# A minibinder against a Fic-like C-terminal domain

Target sequence: MILRALEQSLTPQVTPQVTPQVGELLAALKGEMSREAIQGALQLQDRKSFRERYLQPALNAGWIEMTLPDKPNSRLQKYRLTAEGAALRRQQ

Starting binder sequence: HSERERIYRIARYIARIAKRLFRESGVPKKDYKVTINYFPFPGIEPYWNIVLNMKEKYKKIGKRIAKEIVRRVEKKFGVKAKGRWYFIQ

The two are predicted to dock like this:
Amino acid sequence: MILRALEQSLTPQVTPQVTPQVGELLAALKGEMSREAIQGALQLQDRKSFRERYLQPALNAGWIEMTLPDKPNSRLQKYRLTAEGAALRRQQ
Amino acid sequence: HSERERIYRIARYIARIAKRLFRESGVPKKDYKVTINYFPFPGIEPYWNIVLNMKEKYKKIGKRIAKEIVRRVEKKFGVKAKGRWYFIQ
Repeated sequence: MILRALEQSLTPQVTPQVTPQVGELLAALKGEMSREAIQGALQLQDRKSFRERYLQPALNAGWIEMTLPDKPNSRLQKYRLTAEGAALRRQQ
Repeated sequence: HSERERIYRIARYIARIAKRLFRESGVPKKDYKVTINYFPFPGIEPYWNIVLNMKEKYKKIGKRIAKEIVRRVEKKFGVKAKGRWYFIQ
């Protein structure tokens, strides 16, 4: 019973897929940017949709990372490309 | 016994120890998610990226679990791994 919720999240992803939304985020990300700056650069109004379709998938796939992972609610929190995210953008 | 089978064997090991560590730490299953990525990528040394999402109140526990998973998988399989943690809404 408890294991059913975990099984889909535990399947390995070999070179995770990039959705068009994540691709747009990777292209827009310059240096270190706050969540609000990224959302503004993408001209997205809906915070929930931005988080669910752009930000969280990019984090989970390892294309971007938080600069302050220990302080998730910090007003200083920013996001940057990982080495993998930079390599992927270079291929695009 | 292929490279694909080795990847799945390592992934299943990661999943098993992650479940045990969260259970032992008292974190309900609905409050965390584990994503297991394997990157063979040209120009980058192959490695495992293990991403933990959890409710913010568990961030210290999640950080500790992420580090322990990395330590165990690198020791057992001789692979390179990174652990990351983020919160879920």

The target was a gammaproteobacterial protein containing a Fic-like (filamentation induced by cAMP) C-terminal domain. The first strand of the 89-residue binder paired with the backbone of target Gln13 and Thr15, and the following loop met the target helix bearing Glu84 and Leu88. Its other strands lay against target Asn60 and the stretch from Glu65 to Pro72. All structures and binding outcomes here were computed, and none was measured.

Each design edited the template, the best binder so far.

## Ile7Met + Tyr38Val + Glu56Tyr

Binder Tyr38 paired with the target backbone and rested on Val14, Glu56 touched target Pro72 and Asn73, and helical Ile7 had no steady partner. With these edits, the binder was expected to bind less tightly, and the template stayed. No reliable pose emerged to explain the loss.

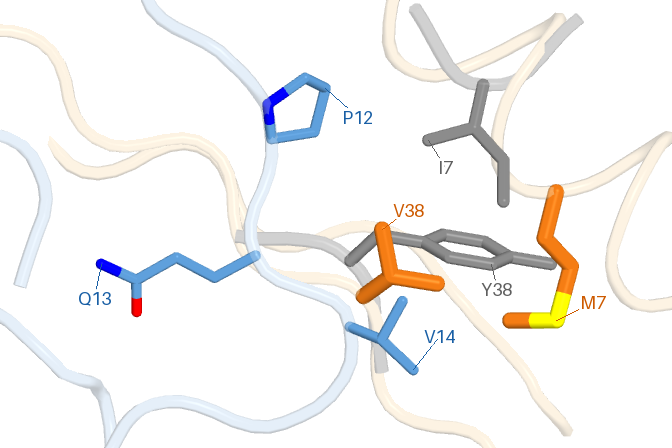
Tyr38Val and Ile7Met (old side chains gray, new orange) near target Pro12, Gln13 and Val14 (blue). These views use one predicted model apiece and draw its polar contacts as dashes; the text counts only contacts that most of the models share.

## Phe39Leu + Pro40Ala + Tyr47Val

Phe39, ending the binder's first strand, lay against target Pro16, Trp63 and Glu84. Binder Pro40 touched target Val14 and Thr15, while Tyr47 hydrogen-bonded to target Glu84. The prediction was a better binder, which became the template.

Leu39 kept the same partners, Ala40 grazed target Thr15, and Val47 met target Glu84 without a hydrogen bond. Binder Asn49 and Lys59 gained bonds to the target backbone. Smaller side chains may have let the sheet settle closer, though no edit was isolated.

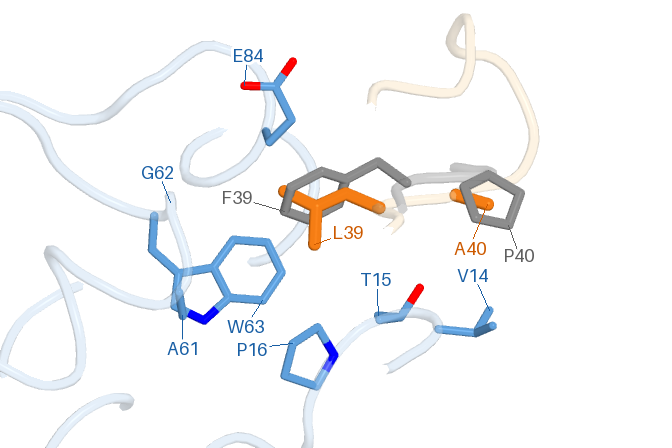
Phe39Leu and Pro40Ala beside target Thr15, Pro16, Trp63 and Glu84.

## Trp48Met

Trp48, in the binder's second strand, had no steady target contact in this template. The edit was predicted to hurt binding and was dropped. Methionine also found no partner, and binder Asn49 lost its bond to target Asn60, suggesting that the large ring had supported the sheet.

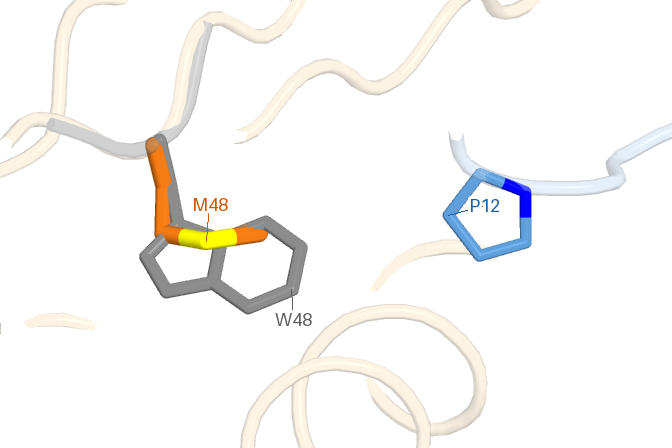
Trp48Met near target Pro12.

## Met54Lys

Met54, on the same strand, likewise lacked a lasting target contact. Introducing lysine greatly decreased predicted affinity, so methionine stayed. The complex could not be modelled confidently; a charge here may have disturbed the binder's own packing.

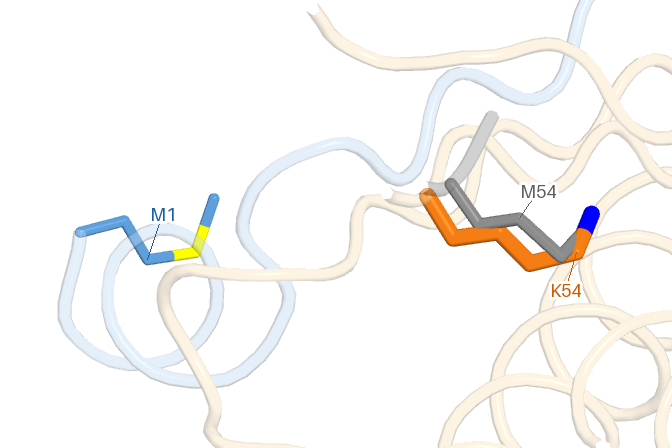
Met54Lys with target Met1.

## Tyr8Glu + Ile88Phe

Tyr8, in the binder's first helix, brushed target Leu10, while Ile88, in its third strand, had no steady partner. Under these edits, computed affinity went up, and both were carried forward. Glu8 grazed target Pro12, Phe88 found no partner, and the backbone of binder Pro42 gained a hydrogen bond to target Gln91. The edited residues' own contacts did not explain the gain.

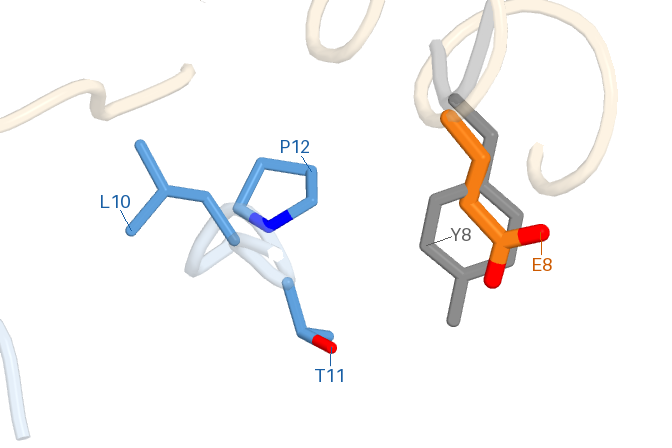
Tyr8Glu beside target Leu10, Thr11 and Pro12.

## Thr35Met + Phe41His + Val51Lys

Binder Thr35 and Val51 touched target Ile2 and Asn60, respectively, and loop residue Phe41 nestled among target Thr15, Trp63, Ala87, Leu88 and Gln91. Against the template, this was predicted to be a far poorer binder and was discarded. No dependable pose resulted. Polar histidine in a largely hydrophobic pocket was one plausible cause, and lysine's charge another.

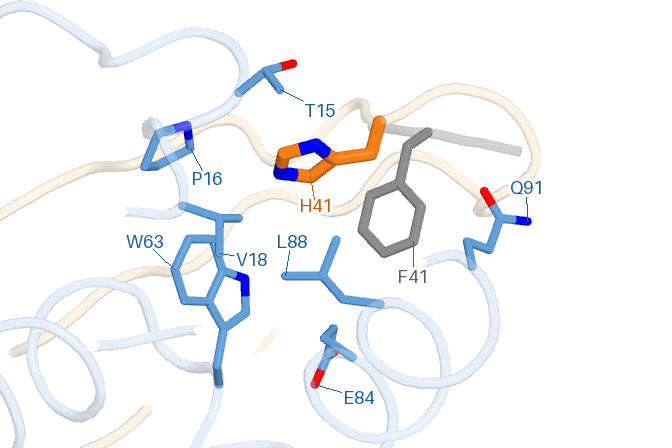
Phe41His among target Thr15, Trp63, Leu88 and Gln91.

## Ala11Phe + Asn37Gln

Binder Ala11 sat against target Pro12, while Asn37 touched target Pro16 and bonded to the Asn60 backbone. With both enlarged, the binder was expected to bind much less tightly, and the template stood. Crowding was possible, but there was no trustworthy pose to show it.

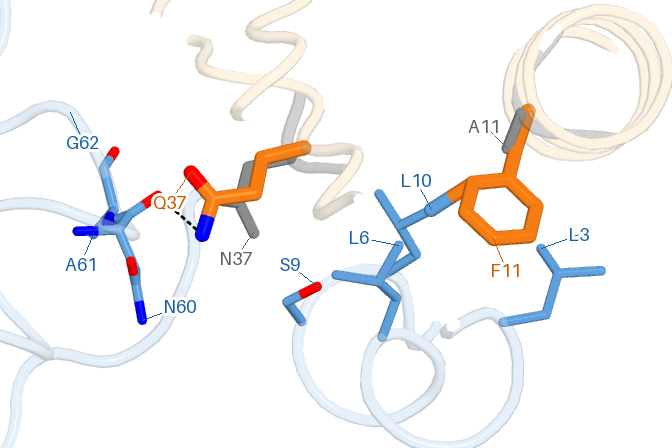
Asn37Gln and Ala11Phe with target Leu6, Leu10, Asn60 and Ala61.

## Lys19Trp + Lys63His + Phe87Val

Lys63, in the binder's second helix, formed a salt bridge with target Asp70. Binder Lys19 skimmed target Leu6, and Phe87 rested on target Pro72. In the calculation, these edits neither helped nor hurt binding appreciably, and they were not kept.

Trp19 had no steady partner, His63 only brushed target Pro69 and Asp70, and Val87 grazed target Gln56. The salt bridge was perhaps dispensable, or its loss was offset.

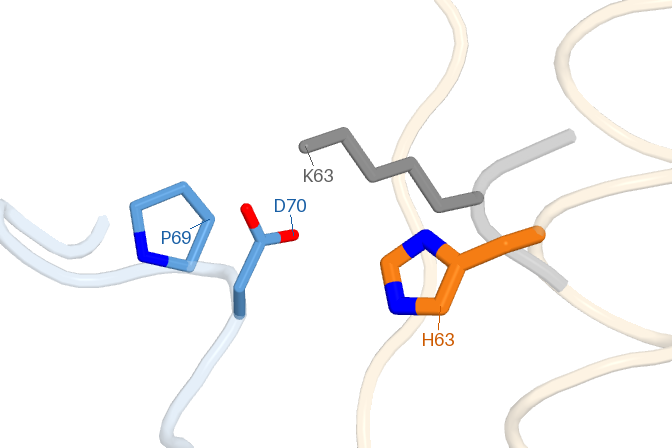
Lys63His beside target Pro69 and Asp70.

## Lys19Glu + Tyr32Val + Asn49Met

Binder Lys19 grazed target Leu6, Tyr32 leaned on it, and Asn49 bonded to the backbone of target Asn60 and Ala61. Introducing the edits decreased modelled affinity, leaving the template unchanged. Glu19 met target Leu3 and Leu6, Val32 scarcely reached Leu6, and Met49 lay on target Gly62. Methionine could not replace the amide's hydrogen bonds, which probably contributed.

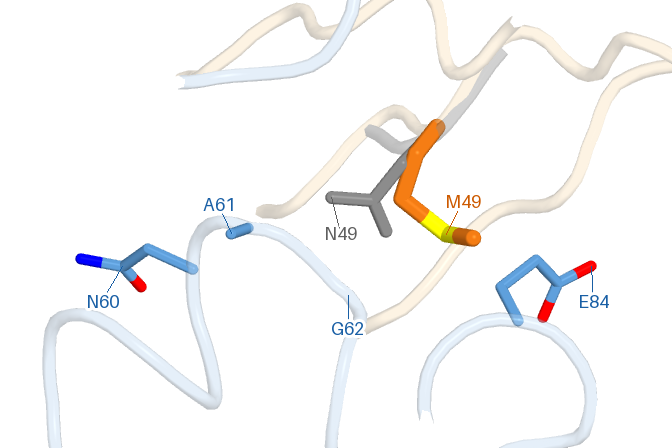
Asn49Met near target Asn60, Ala61 and Gly62.

## Ile36Trp

Ile36, in the binder's first strand, lightly touched target Pro12 and Gln13. Under this edit, predicted affinity fell sharply, so isoleucine stayed. Tryptophan merely brushed target Leu6, while binder Asn53 lost its bond to target Gln56 and Lys63 its packing against target Asp70. The bulky ring may have disturbed how the binder sat.

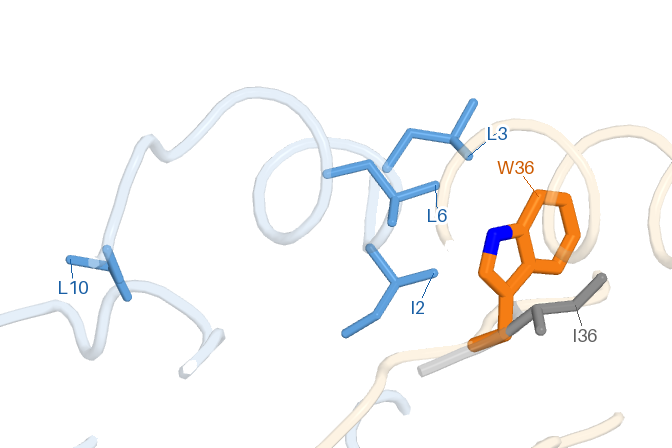
Ile36Trp with target Ile2, Leu3, Leu6 and Leu10.

## Leu39Ala + Asn53Tyr + Lys59Ala

Binder Leu39 touched target Pro16, Trp63 and Glu84. Binder Asn53 bonded to target Gln56 and Asn60, and Lys59 to the backbone of target Asp70. The edits were predicted to leave a much poorer binder and were dropped.

Tyr53 kept its bonding partners, but Ala39 reached only target Trp63 and Ala59 lost contact. Binder Tyr38 and Asn49 also lost bonds to the target backbone. An underfilled site at position 39 may have been partly responsible.

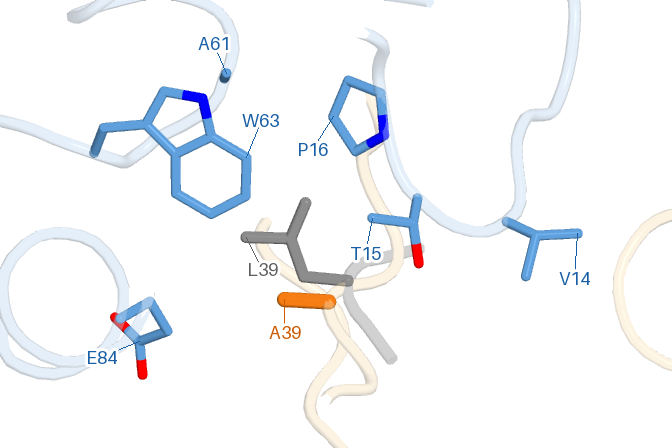
Leu39Ala among target Pro16, Trp63 and Glu84.

## Lys29Glu + Asn49Leu

Binder loop residue Lys29 grazed target Glu7, and Asn49 bonded to the backbone of target Asn60 and Ala61. With these edits, weaker binding was expected, and the template remained. The pose shifted, Glu29 had no steady partner, and Leu49 only skimmed target Leu59 through Gly62. Like methionine, leucine seemed a poor match for polar backbone groups.

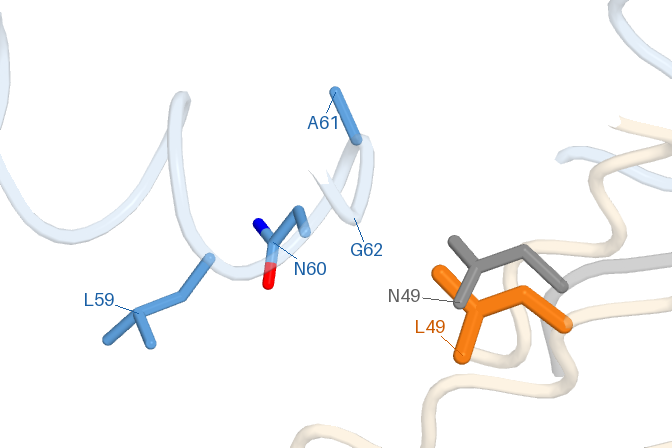
Asn49Leu beside target Leu59, Asn60, Ala61 and Gly62.

## Leu39Arg + Trp85Tyr

Binder Leu39 lay against target Pro16, Trp63 and Glu84, while Trp85 touched target Pro69 and bonded to Asp70. The prediction was a far worse binder, which was set aside.

Tyr85 preserved its contacts, but the pose shifted and Arg39 left target Trp63 for Val14, Thr15 and Pro16. Binder Tyr38 lost its pairing with target Thr15. The long, charged arginine was the likelier cause.

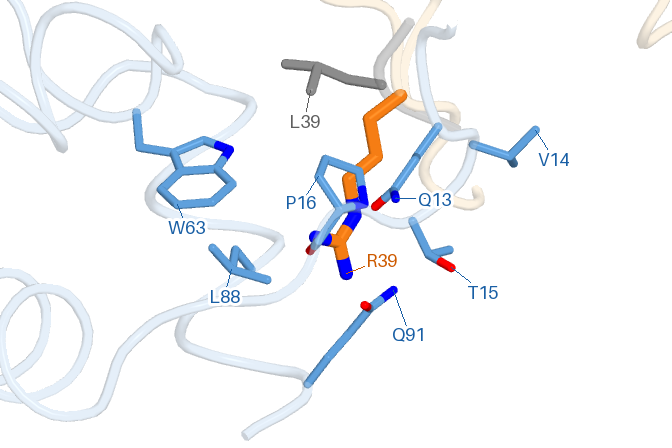
Leu39Arg with target Val14, Thr15, Pro16 and Trp63.

## Phe87Ala

Phe87, in the binder's third strand, rested on target Pro72. The edit was computed to help binding and entered the template. Alanine still reached that proline, so the ring was apparently unnecessary. The backbone of binder Val34 gained a bond to target Ser9, while Asn37 lost its bond to target Asn60. A subtle resettling may explain the gain; valine had been tried only alongside other edits.

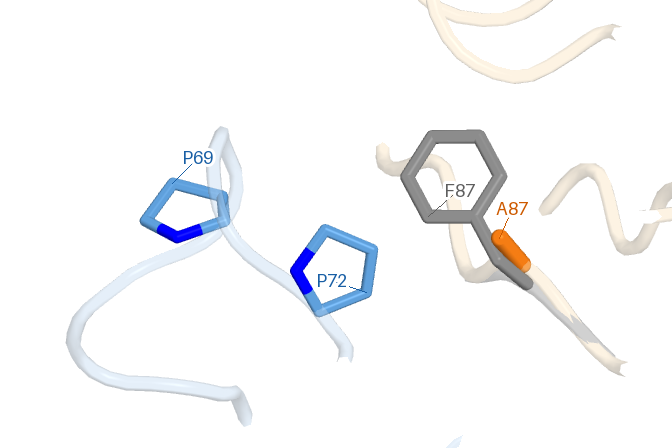
Phe87Ala near target Pro69 and Pro72.

## Leu39Phe + Phe41Ile

Binder Leu39 and Phe41 both touched target Trp63, with Phe41 also reaching target Thr15, Ala87, Leu88 and Gln91. Introducing the pair lowered predicted affinity, and neither was kept. Phe39 added target Gly62, but Ile41 lost target Thr15, Leu88 and Gln91, and binder Asn49 lost its hydrogen bonds. Isoleucine was probably too short to span the pocket.

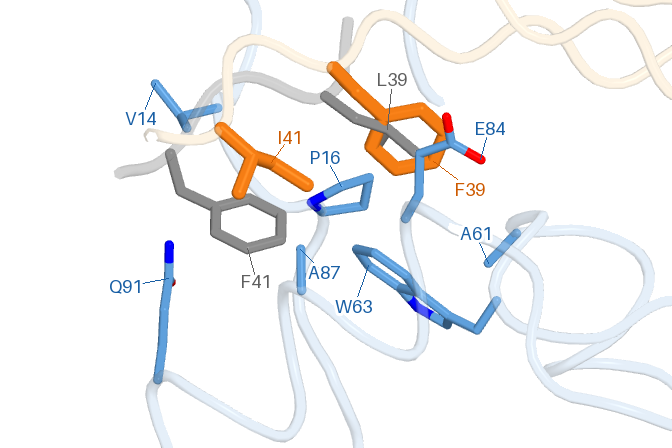
Phe41Ile and Leu39Phe among target Pro16, Trp63, Glu84 and Ala87.

## Pro42Ala + Ile44Leu

In the binder's loop, Pro42 lightly touched target Gln91 and Ile44 lay on target Glu84. Under these edits, predicted affinity held roughly steady, and the template was retained. The pose shifted, Ala42 lost contact, and Leu44 reached target Ala83 as well as Glu84. Gains and losses may have balanced.

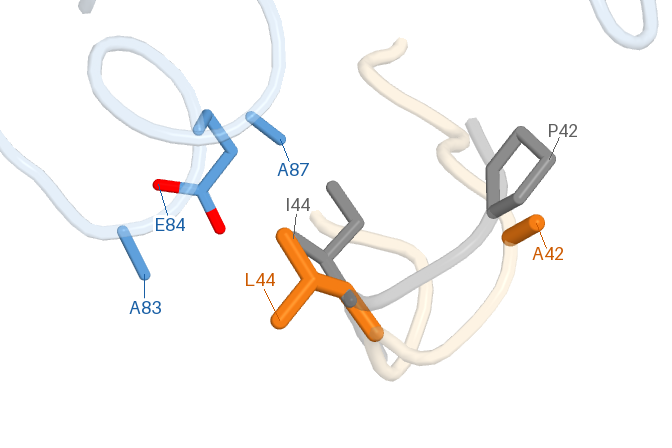
Ile44Leu and Pro42Ala near target Ala83, Glu84 and Ala87, with the old binder laid onto the new pose.

## The final design

The best design carried Tyr8Glu + Phe39Leu + Pro40Ala + Tyr47Val + Phe87Ala + Ile88Phe. It was predicted to bind far better than the starting binder, with a confidently modelled interface.

Final sequence: HSERERIERIARYIARIAKRLFRESGVPKKDYKVTINYLAFPGIEPVWNIVLNMKEKYKKIGKRIAKEIVRRVEKKFGVKAKGRWYAFQ

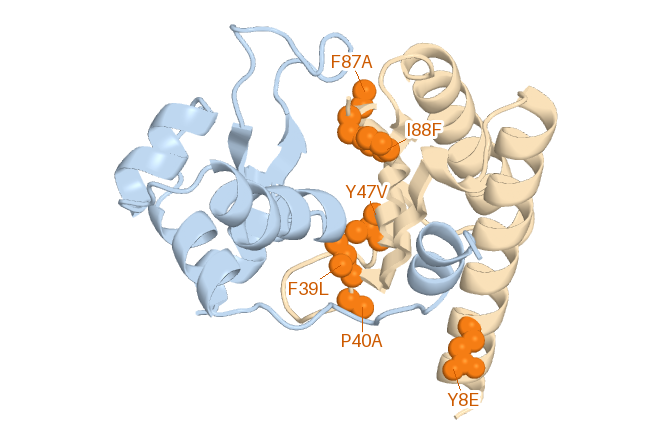
The final complex, with the target pale blue, the binder pale orange and the changed side chains as orange spheres.

## What the target wanted

The predictions favored a binder strand paired through Tyr38 with target Gln13 and Thr15, followed by hydrophobic side chains against target Trp63: medium-sized leucine at 39 and aromatic phenylalanine at 41. They also favored an amide at binder position 49, bonding to the backbone of target Asn60 and Ala61. These preferences were inferred from combined edits.

Single edits supported binder Ile36, Trp48 and Met54, despite their scant target contact, and a small alanine at 87. Binder Arg84 and Tyr86, never varied, supplied a salt bridge to target Glu65 and packing against target Leu59 and Met66.

The predictions disfavored great bulk at binder position 36 and lysine at 54, as well as designs carrying alanine or arginine at 39, histidine or isoleucine at 41, or a nonpolar side chain at 49.